# Designing an antibody Fv against RecX

The site on the regulatory protein RecX is mostly helical and crowded with arginine and lysine. A binder has to accommodate those positive charges, along with the greasy stems that carry them and the small residues in between. All structures and effects described here are computed predictions, with no binding measurements behind them.

Target: MADEVLSRFEEVGLINDSAFADAWVESRHHGRGLARRALARELRTKGVDSALIDEAVAQLDSEQEEATARELVARKLRSTRGLDRDKRLRRLAGMLARKGYPEGMALRVVRQALEGEDTEGLEDEGY

Starting design: VH: QVQLVQSGAEVKKPGSSVKVSCKASGYIFKLYEINWVRQAPGQGLEWMGRVWLYFDSIDYAEKFKKRVTITADKSTSTAYMELSSLRSEDTAVYYCARDDDDGDVPGYWGQGTLVTVSS VL: EIVLTQSPDFQSVTPKEKVTITCSANSALDTIYWYQQKPDQSPKLWVHGNSNLESGVPSRFSGSGSGTDFTLTINSLEAEDAATYYCHHVNNNTDTFGGGTKVEIK

The two are predicted to dock like this:
């Protein structure tokens, strides 16, 4: 659905950049987990004006970004279990960095997930 | 589009060193790791090491760690692999490879650099 | 140390026949990957995470397996599938490739 909407904007030419940017933010944040920094970079590559980019990414706040970061890490935790803790930290934090999350948030979220991997007392993290 | 362009083929004498370059484009260089993999003629793939650019960390395969040096220059988006004390059995095609988009495994490969070590 | 053993080393197969390539690990693994390599070309990631075909990979390919035993299958071999296939696992201090399985058209 979200990908189909974006394809329509691209096929008919943009009706306006604001609508395109808003749809892009919604689709890529919820579909790919991109944080505001990465969303802004992508919109810039698409030629969207900086003022419109700022307005579109403002839909997300730090609490929404952090919740998404936790979901991303939770999904990838299992695939890193064969690695030492330090390599798991770097791989998981690297994934968040590539998606545009600030380094401090990324390291905090990953450390918390690794400490709570045996699932005790972590159900309140805001899924 | 992600591209990795490697330096050209080299012919080396035993005992010398070779340094292969891998110029990256089409992505943010520091955010992905670069792996080095070699393949001797008619043989399989052999992982040599990787650099984790974001953390400036390096993993070397045990077989190569005394002879290989992996570096990267973020300002030119170029990774390097230097193999010293060359022997005839080091004759191989040397590949650089960036991780796939998920950061799990080598997904984007350079064209390969043939290094021939002849006595 | 993780060791990946592929079988067979070589297959010559009649067009349209089924090809089965196995990859056995010396200890249980969650995930392996498959690469295809044609002569004089770089390897290509072919199957991601046991069974997920990469974009552009024909549906006649399938990956399966768990634990220590993994399989890549070509249900009906086409000429363009003649290549060497490698299984791969990422480890802490080494990435490991299987020895390869060369597939030829008979």
């Amino acid at each position: 659905m979200a990908d189909e909407v974006l394809s329509r904007f691209e096929e008919v030419g943009l009706i306006n950049d604001s609508a395109f940017a808003d749809a892009w933010v919604e689709s890529r944040h919820h579909g790919r987990g991109l944080a505001r920094r990465a969303l802004a970079r992508e919109l810039r590559t698409k030629g969207v004006d900086s003022a419109l980019i700022d307005e579109a990414v403002a839909q997300l706040d730090s609490e929404q970004e952090e919740a998404t970061a936790r979901e991303l890490v939770a999904r990838k935790l299992r695939s890193t279990r064969g690695l030492d803790r330090d390599k798991r930290l770097r791989r998981l934090a690297g994934m968040l960095a590539r998606k545009g999350y600030p380094e401090g948030m990324a390291l905090r979220v990953v450390r918390q997930a690794l400490e709570g991997e045996d699932t005790e007392g972590l159900e309140d993290e805001g899924y | 589009q992600v591209q990795l362009v490697q330096s050209g083929a080299e012919v080396k004498k035993p005992g010398s060193s070779v340094k292969v370059s891998c110029k990256a484009s089409g992505y943010i260089f520091k955010l992905y790791e670069i792996n080095w993999v070699r393949q001797a003629p008619g043989q399989g793939l052999e992982w040599m090491g990787r650099v984790w650019l974001y953390f400036d960390s390096i993993d070397y395969a045990e077989k190569f760690k005394k002879r290989v040096t992996i570096t990267a220059d973020k300002s030119t988006s170029t990774a390097y692999m230097e193999l010293s004390s060359l022997r005839s059995e080091d004759t191989a095609v040397y590949y650089c490879a960036r991780d796939d988009d998920d950061g799990d495994v080598p997904g984007y490969w350079g064209q390969g650099t043939l290094v021939t070590v002849s006595s | 140390e993780i060791v990946l053993t592929q079988s067979p080393d070589f297959q010559s197969v009649t067009p349209k026949e089924k090809v089965t390539i196995t990859c056995s690990a010396n200890s249980a693994l969650d995930t392996i990957y498959w690469y295809q390599q044609k002569p004089d070309q770089s390897p290509k990631l072919w199957v991601h995470g046991n069974s997920n075909l990469e974009s552009g990979v024909p549906s006649r390919f399938s990956g399966s397996g768990s634990g220590t035993d993994f399989t890549l299958t070509i249900n009906s071999l086409e000429a363009e599938d003649a290549a060497t296939y490698y299984c791969h696992h990422v480890n802490n201090n080494t990435d490991t490739f299987g020895g390869g399985t060369k597939v030829e058209i008979k």

Numbering runs sequentially along each chain. Binder residues are marked heavy-chain or light-chain, and all others belong to RecX. Each trial modifies the working design, the best one so far.

## 1. Heavy-chain L31E, Y32S, F55H and D59W

With these swaps, the binder is predicted to bind far less tightly. Originally, heavy-chain L31 and Y32 lie against R98, heavy-chain F55 covers R90 and A93, and heavy-chain D59 pairs with K87. The variant has no reliable pose. Losing both nonpolar surface and a salt bridge may explain this, but no swap is isolated.

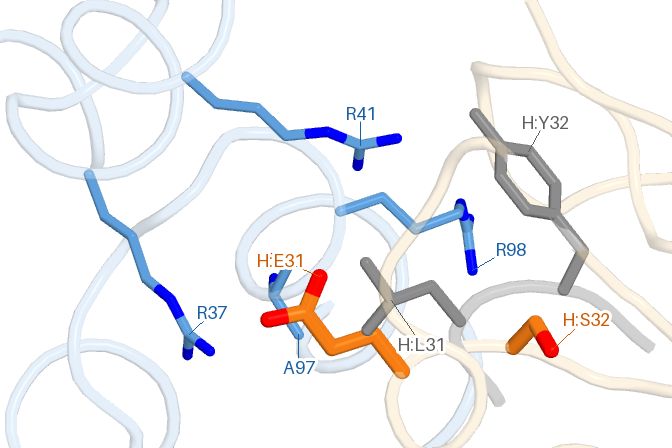
Heavy-chain L31E and Y32S near RecX R41, A97 and R98, with old side chains gray, new ones orange and target residues blue. Throughout, dashed lines are the polar contacts of just the one model drawn; the text follows the consensus of the predictions, so the two can differ.

## 2. Heavy-chain D102F

This swap weakens the predicted association. Heavy-chain D102 makes backbone hydrogen bonds with K76 and R98, and phenylalanine keeps only the K76 bond. Nearby, heavy-chain L31 leaves A97. The lost R98 bond or the lost negative charge may outweigh a new salt bridge from heavy-chain D99 to R98.

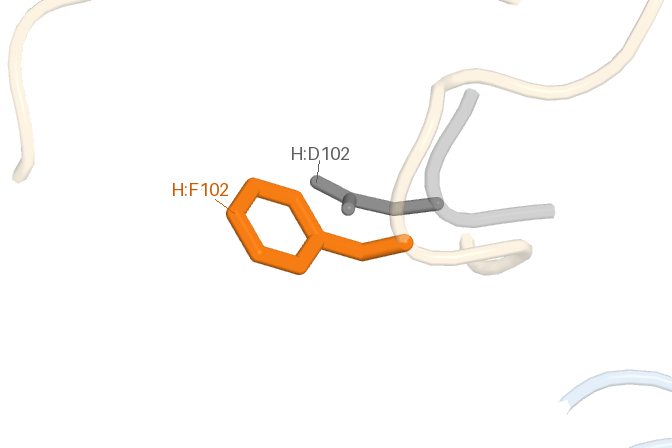
Heavy-chain D102F, with no target residue close enough to draw.

## 3. Heavy-chain Y54V and S57Y

Introducing this pair sharply decreases predicted affinity. Heavy-chain Y54 rests on A97 and heavy-chain S57 grazes R90, while the variant cannot be placed with confidence. Valine may be too short to cover A97, or tyrosine too bulky beside R90.

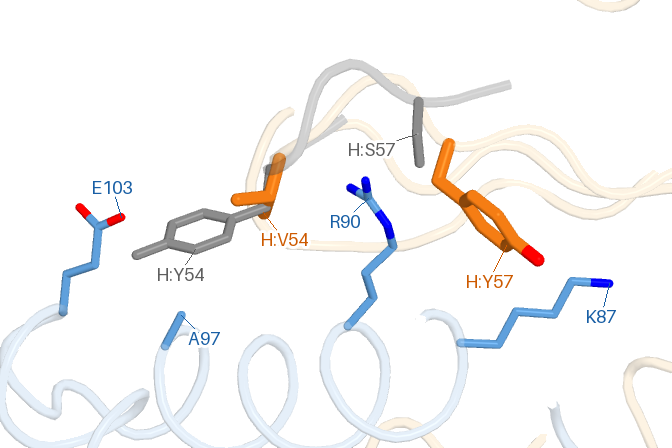
Heavy-chain S57Y and Y54V near RecX K87, R90, A97 and E103.

## 4. Heavy-chain D59R, D102E, G103S and D104I

The prediction is a much worse binder. The swaps remove the salt bridges from heavy-chain D59 to K87 and heavy-chain D104 to K76, and alter a loop whose backbone bonds to R91 and R98. No dependable pose emerges. Replacing acids with arginine and isoleucine plausibly suits this basic surface poorly.

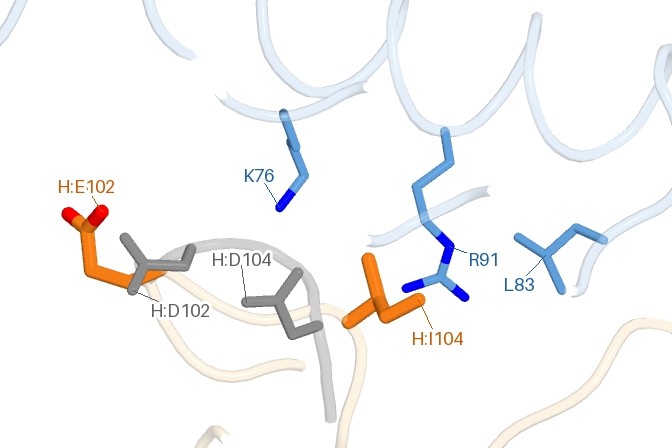
Heavy-chain D104I and D102E, laid onto the earlier design's pose near RecX K76, L83 and R91.

## 5. Heavy-chain Y54R and D59Y

This variant's affinity is estimated to be far below the working design's. It gives up the ring against A97 and the acid paired with K87, and its placement is uncertain. Both positions have now changed in several poor variants, though never alone.

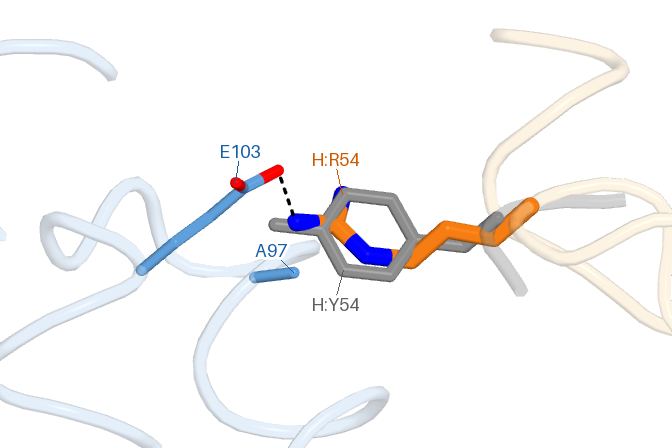
Heavy-chain Y54R near RecX A97 and E103.

## 6. Heavy-chain S57I

With this single swap, the modelled binder holds far less tightly. The serine only brushes R90, yet isoleucine leaves no trustworthy pose. So light a contact does not explain the loss. The position may lack room for bulk, which would also fit the tyrosine in trial 3.

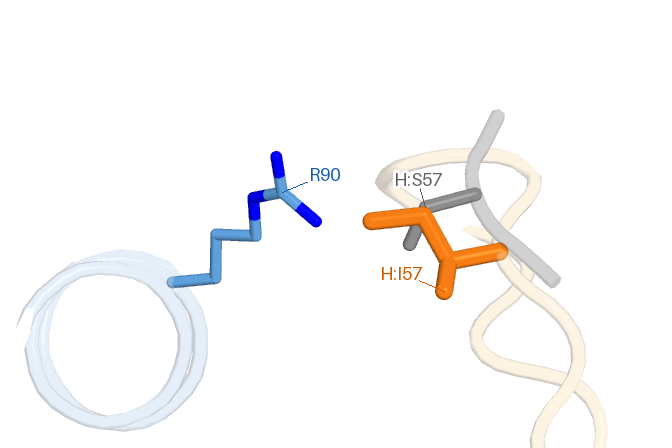
Heavy-chain S57I beside RecX R90.

## 7. Heavy-chain W52Y and light-chain N92Y

Together these greatly weaken the computed association. Heavy-chain W52 lies along R90 and R91, while light-chain N92 hydrogen-bonds with D84 and K87. The variant finds no convincing pose. A smaller ring may cover the arginines less well, or tyrosine may crowd the D84 loop.

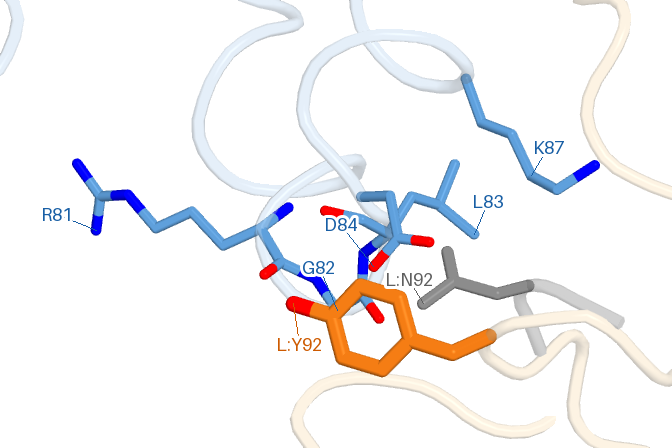
Light-chain N92Y, laid onto the earlier design's pose near RecX L83, D84 and K87.

## 8. Light-chain D30Q

Introducing this swap increases predicted affinity. The aspartate has no steady contact, whereas glutamine hydrogen-bonds to the backbone of R78 and G82. Its longer, neutral side chain can donate bonds to carbonyl oxygens, which probably helps. Elsewhere, heavy-chain D104 gains a salt bridge to R91 as heavy-chain E33 switches from R91 to K87. The swap joins the working design.

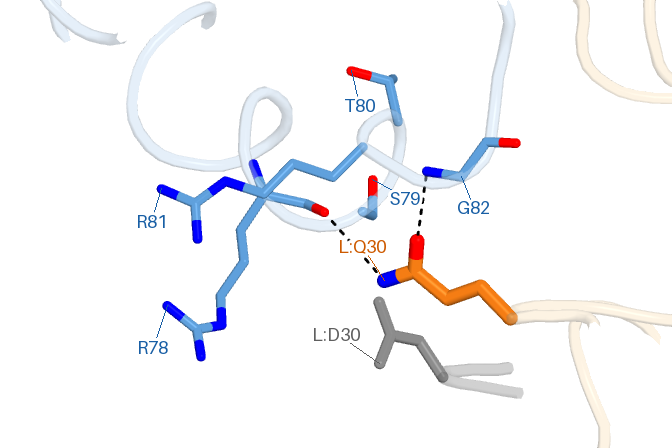
Light-chain D30Q beside RecX R78, S79 and G82.

## 9. Heavy-chain Y32D and light-chain N92E

The model indicates a much worse binder, with no settled pose. Heavy-chain Y32 had leaned on R98, and light-chain N92 had hydrogen-bonded to D84. Aspartate may be a poor substitute for the ring, and glutamate may be repelled by D84.

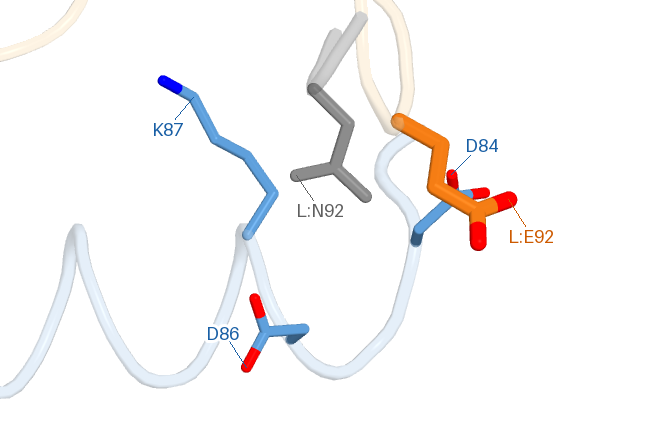
Light-chain N92E, laid onto the earlier design's pose near RecX D84, D86 and K87.

## 10. Heavy-chain D104E and light-chain N91G

Estimated affinity stays close to the working design's. Heavy-chain E104 keeps the K76 salt bridge and still touches R91, but no longer pairs with its charge. Light-chain G91 gives up close contact with L83 and a bond to the D84 backbone. Light-chain N92 takes over both, perhaps compensating. Neither swap is kept here.

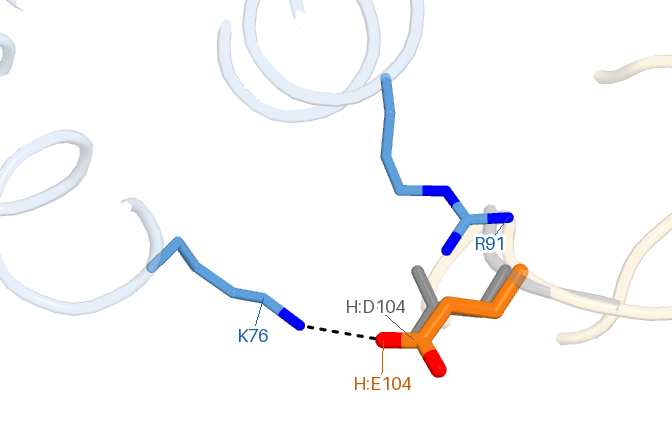
Heavy-chain D104E near RecX K76 and R91.

## 11. Heavy-chain I58L and D104E, light-chain N92S and N93K

With these swaps, the binder is expected to bind more tightly. Heavy-chain E104 preserves the salt bridges to K76 and R91, and light-chain S92 keeps a hydrogen bond to D84 while releasing K87. Heavy-chain F55 gains contact with G94. Heavy-chain position 58 and light-chain position 93 make no steady contact before or after. The contacts do not clearly explain the gain, and all four swaps are carried forward.

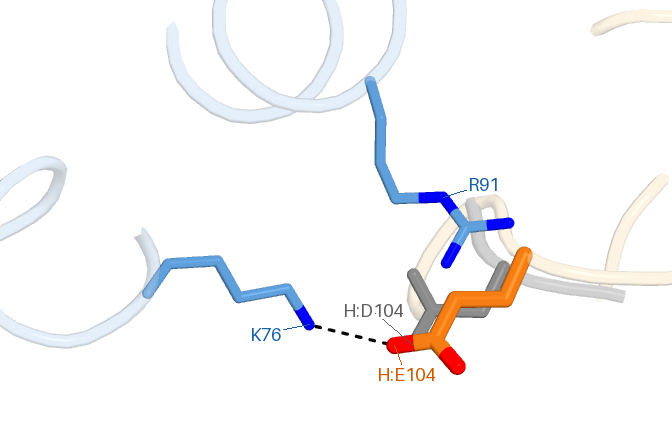
Heavy-chain D104E near RecX K76 and R91.

## 12. Heavy-chain F55Y

This swap weakens the modelled association. Phenylalanine covers R90, A93 and G94. Tyrosine keeps R90 but trades the two small residues for L107, and light-chain N91 loses its hold on L83 and D84. The added hydroxyl probably stops the ring from seating on that flat patch of helix.

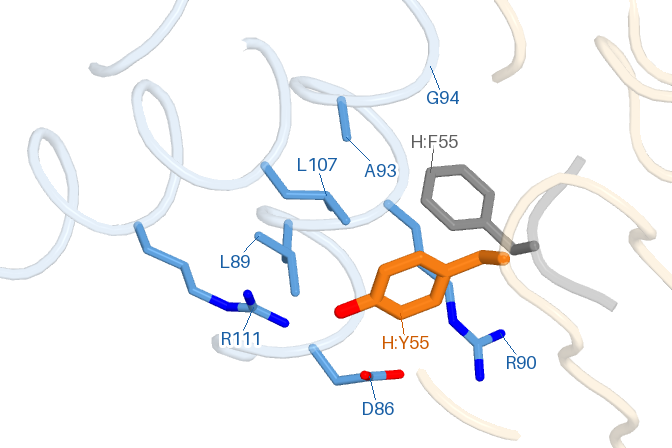
Heavy-chain F55Y near RecX R90, A93, G94 and L107.

## 13. Light-chain T31H and N91G

Introducing this pair raises predicted affinity. Light-chain H31 reaches S79, where threonine had no steady contact. Light-chain G91 again loosens from L83 and D84, while light-chain S92 picks up the bond to the D84 backbone. The new S79 contact may help, but histidine is not tested alone. Both swaps enter the working design.

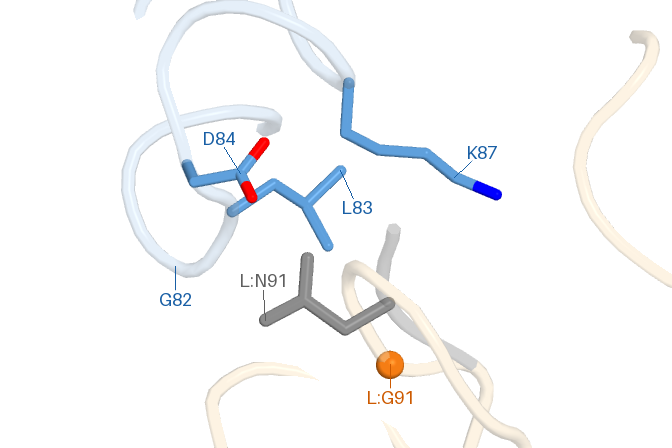
Light-chain N91G near RecX L83, D84 and K87.

## 14. Heavy-chain D99N

No real change in binding is predicted, and the swap is not kept. Neither side chain contacts RecX steadily, so this charge seems dispensable. Light-chain H31 slips off S79 without apparent cost, which argues against that contact being essential.

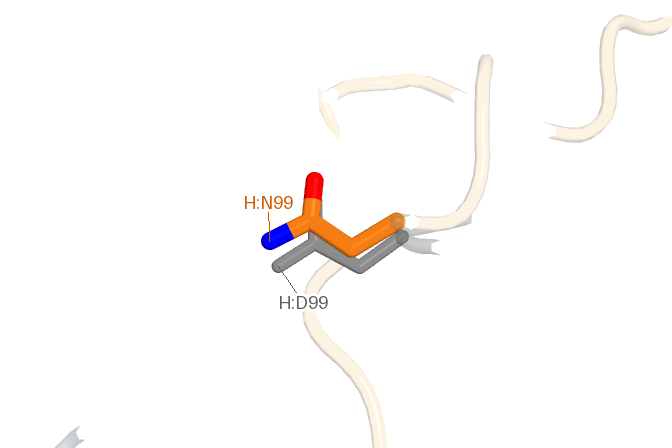
Heavy-chain D99N, with no target residue close enough to draw.

## 15. Heavy-chain R50Y, F55L and S57G, light-chain G91E

This variant's estimated affinity is near the working design's. Heavy-chain Y50 replaces a positive charge near K87 with a hydrogen bond to R90. Heavy-chain L55 shifts to E103 and L107, heavy-chain G57 leaves R90, and light-chain E91 only skims the target. Light-chain Q30 loses its backbone bonds. Gains and losses may cancel, and none of the swaps is kept.

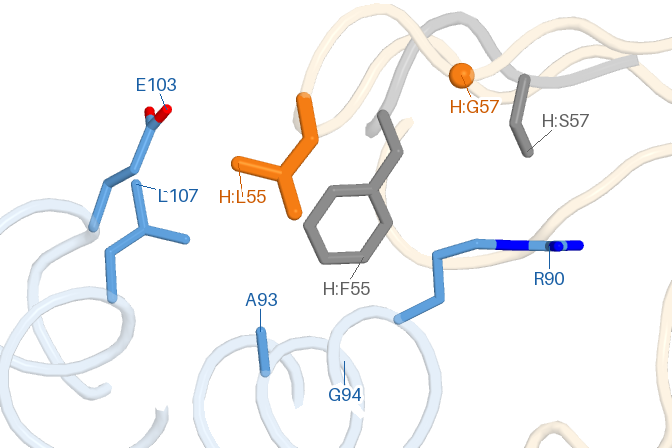
Heavy-chain F55L and S57G near RecX R90, A93, E103 and L107.

## 16. Light-chain E54V

With this swap, the binder is predicted to bind about as tightly. Neither glutamate nor valine makes steady contact, which fits the lack of effect. The working design keeps its glutamate.

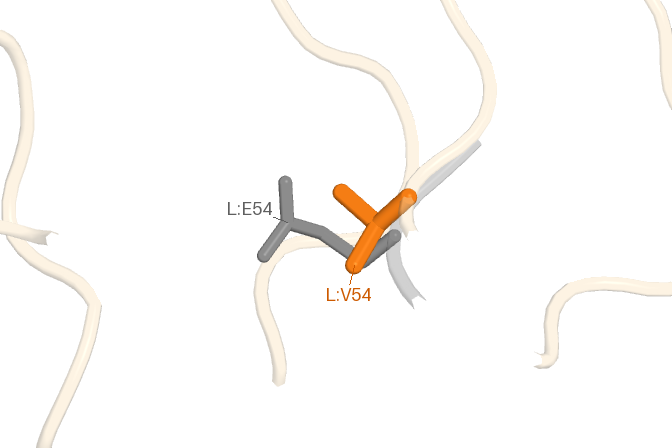
Light-chain E54V, with no target residue close enough to draw.

## 17. Heavy-chain R50L and D102E, light-chain Q30S and S92D

These swaps greatly weaken the predicted association. Light-chain S30 loses glutamine's bonds to R78 and G82, and light-chain D92 replaces a hydrogen bond with a like charge beside D84. Those changes probably outweigh heavy-chain E102's new salt bridge to K76 and heavy-chain L50's removal of a positive charge near K87.

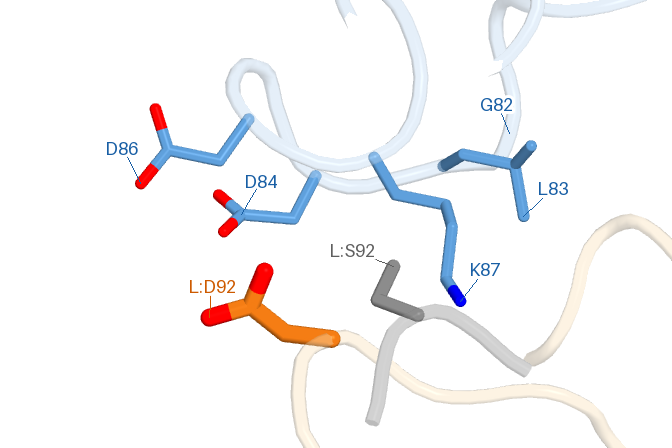
Light-chain S92D near RecX L83, D84, D86 and K87.

## What RecX asks of a binder

The best design comes from trial 13. It carries heavy-chain I58L and D104E with light-chain D30Q, T31H, N91G, N92S and N93K. It is predicted to bind far better than the start, with a confidently modelled interface.

Final design: VH: QVQLVQSGAEVKKPGSSVKVSCKASGYIFKLYEINWVRQAPGQGLEWMGRVWLYFDSLDYAEKFKKRVTITADKSTSTAYMELSSLRSEDTAVYYCARDDDDGEVPGYWGQGTLVTVSS VL: EIVLTQSPDFQSVTPKEKVTITCSANSALQHIYWYQQKPDQSPKLWVHGNSNLESGVPSRFSGSGSGTDFTLTINSLEAEDAATYYCHHVGSKTDTFGGGTKVEIK

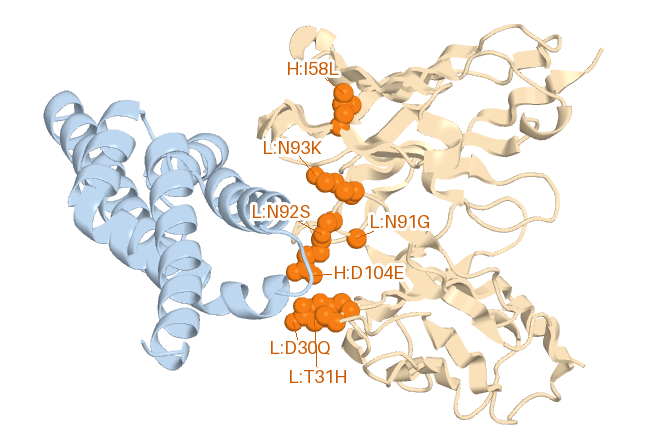
The final complex, with RecX pale blue, the binder pale orange and side chains that differ from the start as orange spheres.

On the helices, the predictions favor nonpolar and aromatic cover: heavy-chain L31 and Y32 against R98, and heavy-chain W52, Y54 and F55 across R90, A93, G94 and A97. They also favor an acid at heavy-chain 104 facing K76 and R91, and aspartate at heavy-chain 102 by R98.

Around the target's loop, they favor light-chain Q30 bonding to the backbone of R78 and G82. A small, neutral polar residue at light-chain 92 suits D84, which also pairs with light-chain K93 in the final model.

Single swaps argue against isoleucine at heavy-chain 57, tyrosine at heavy-chain 55 and phenylalanine at heavy-chain 102. Combined swaps caution, less firmly, against stripping the aromatic cover, replacing heavy-chain D59 or putting an acid at light-chain 92, where it faces D84 on this otherwise basic site.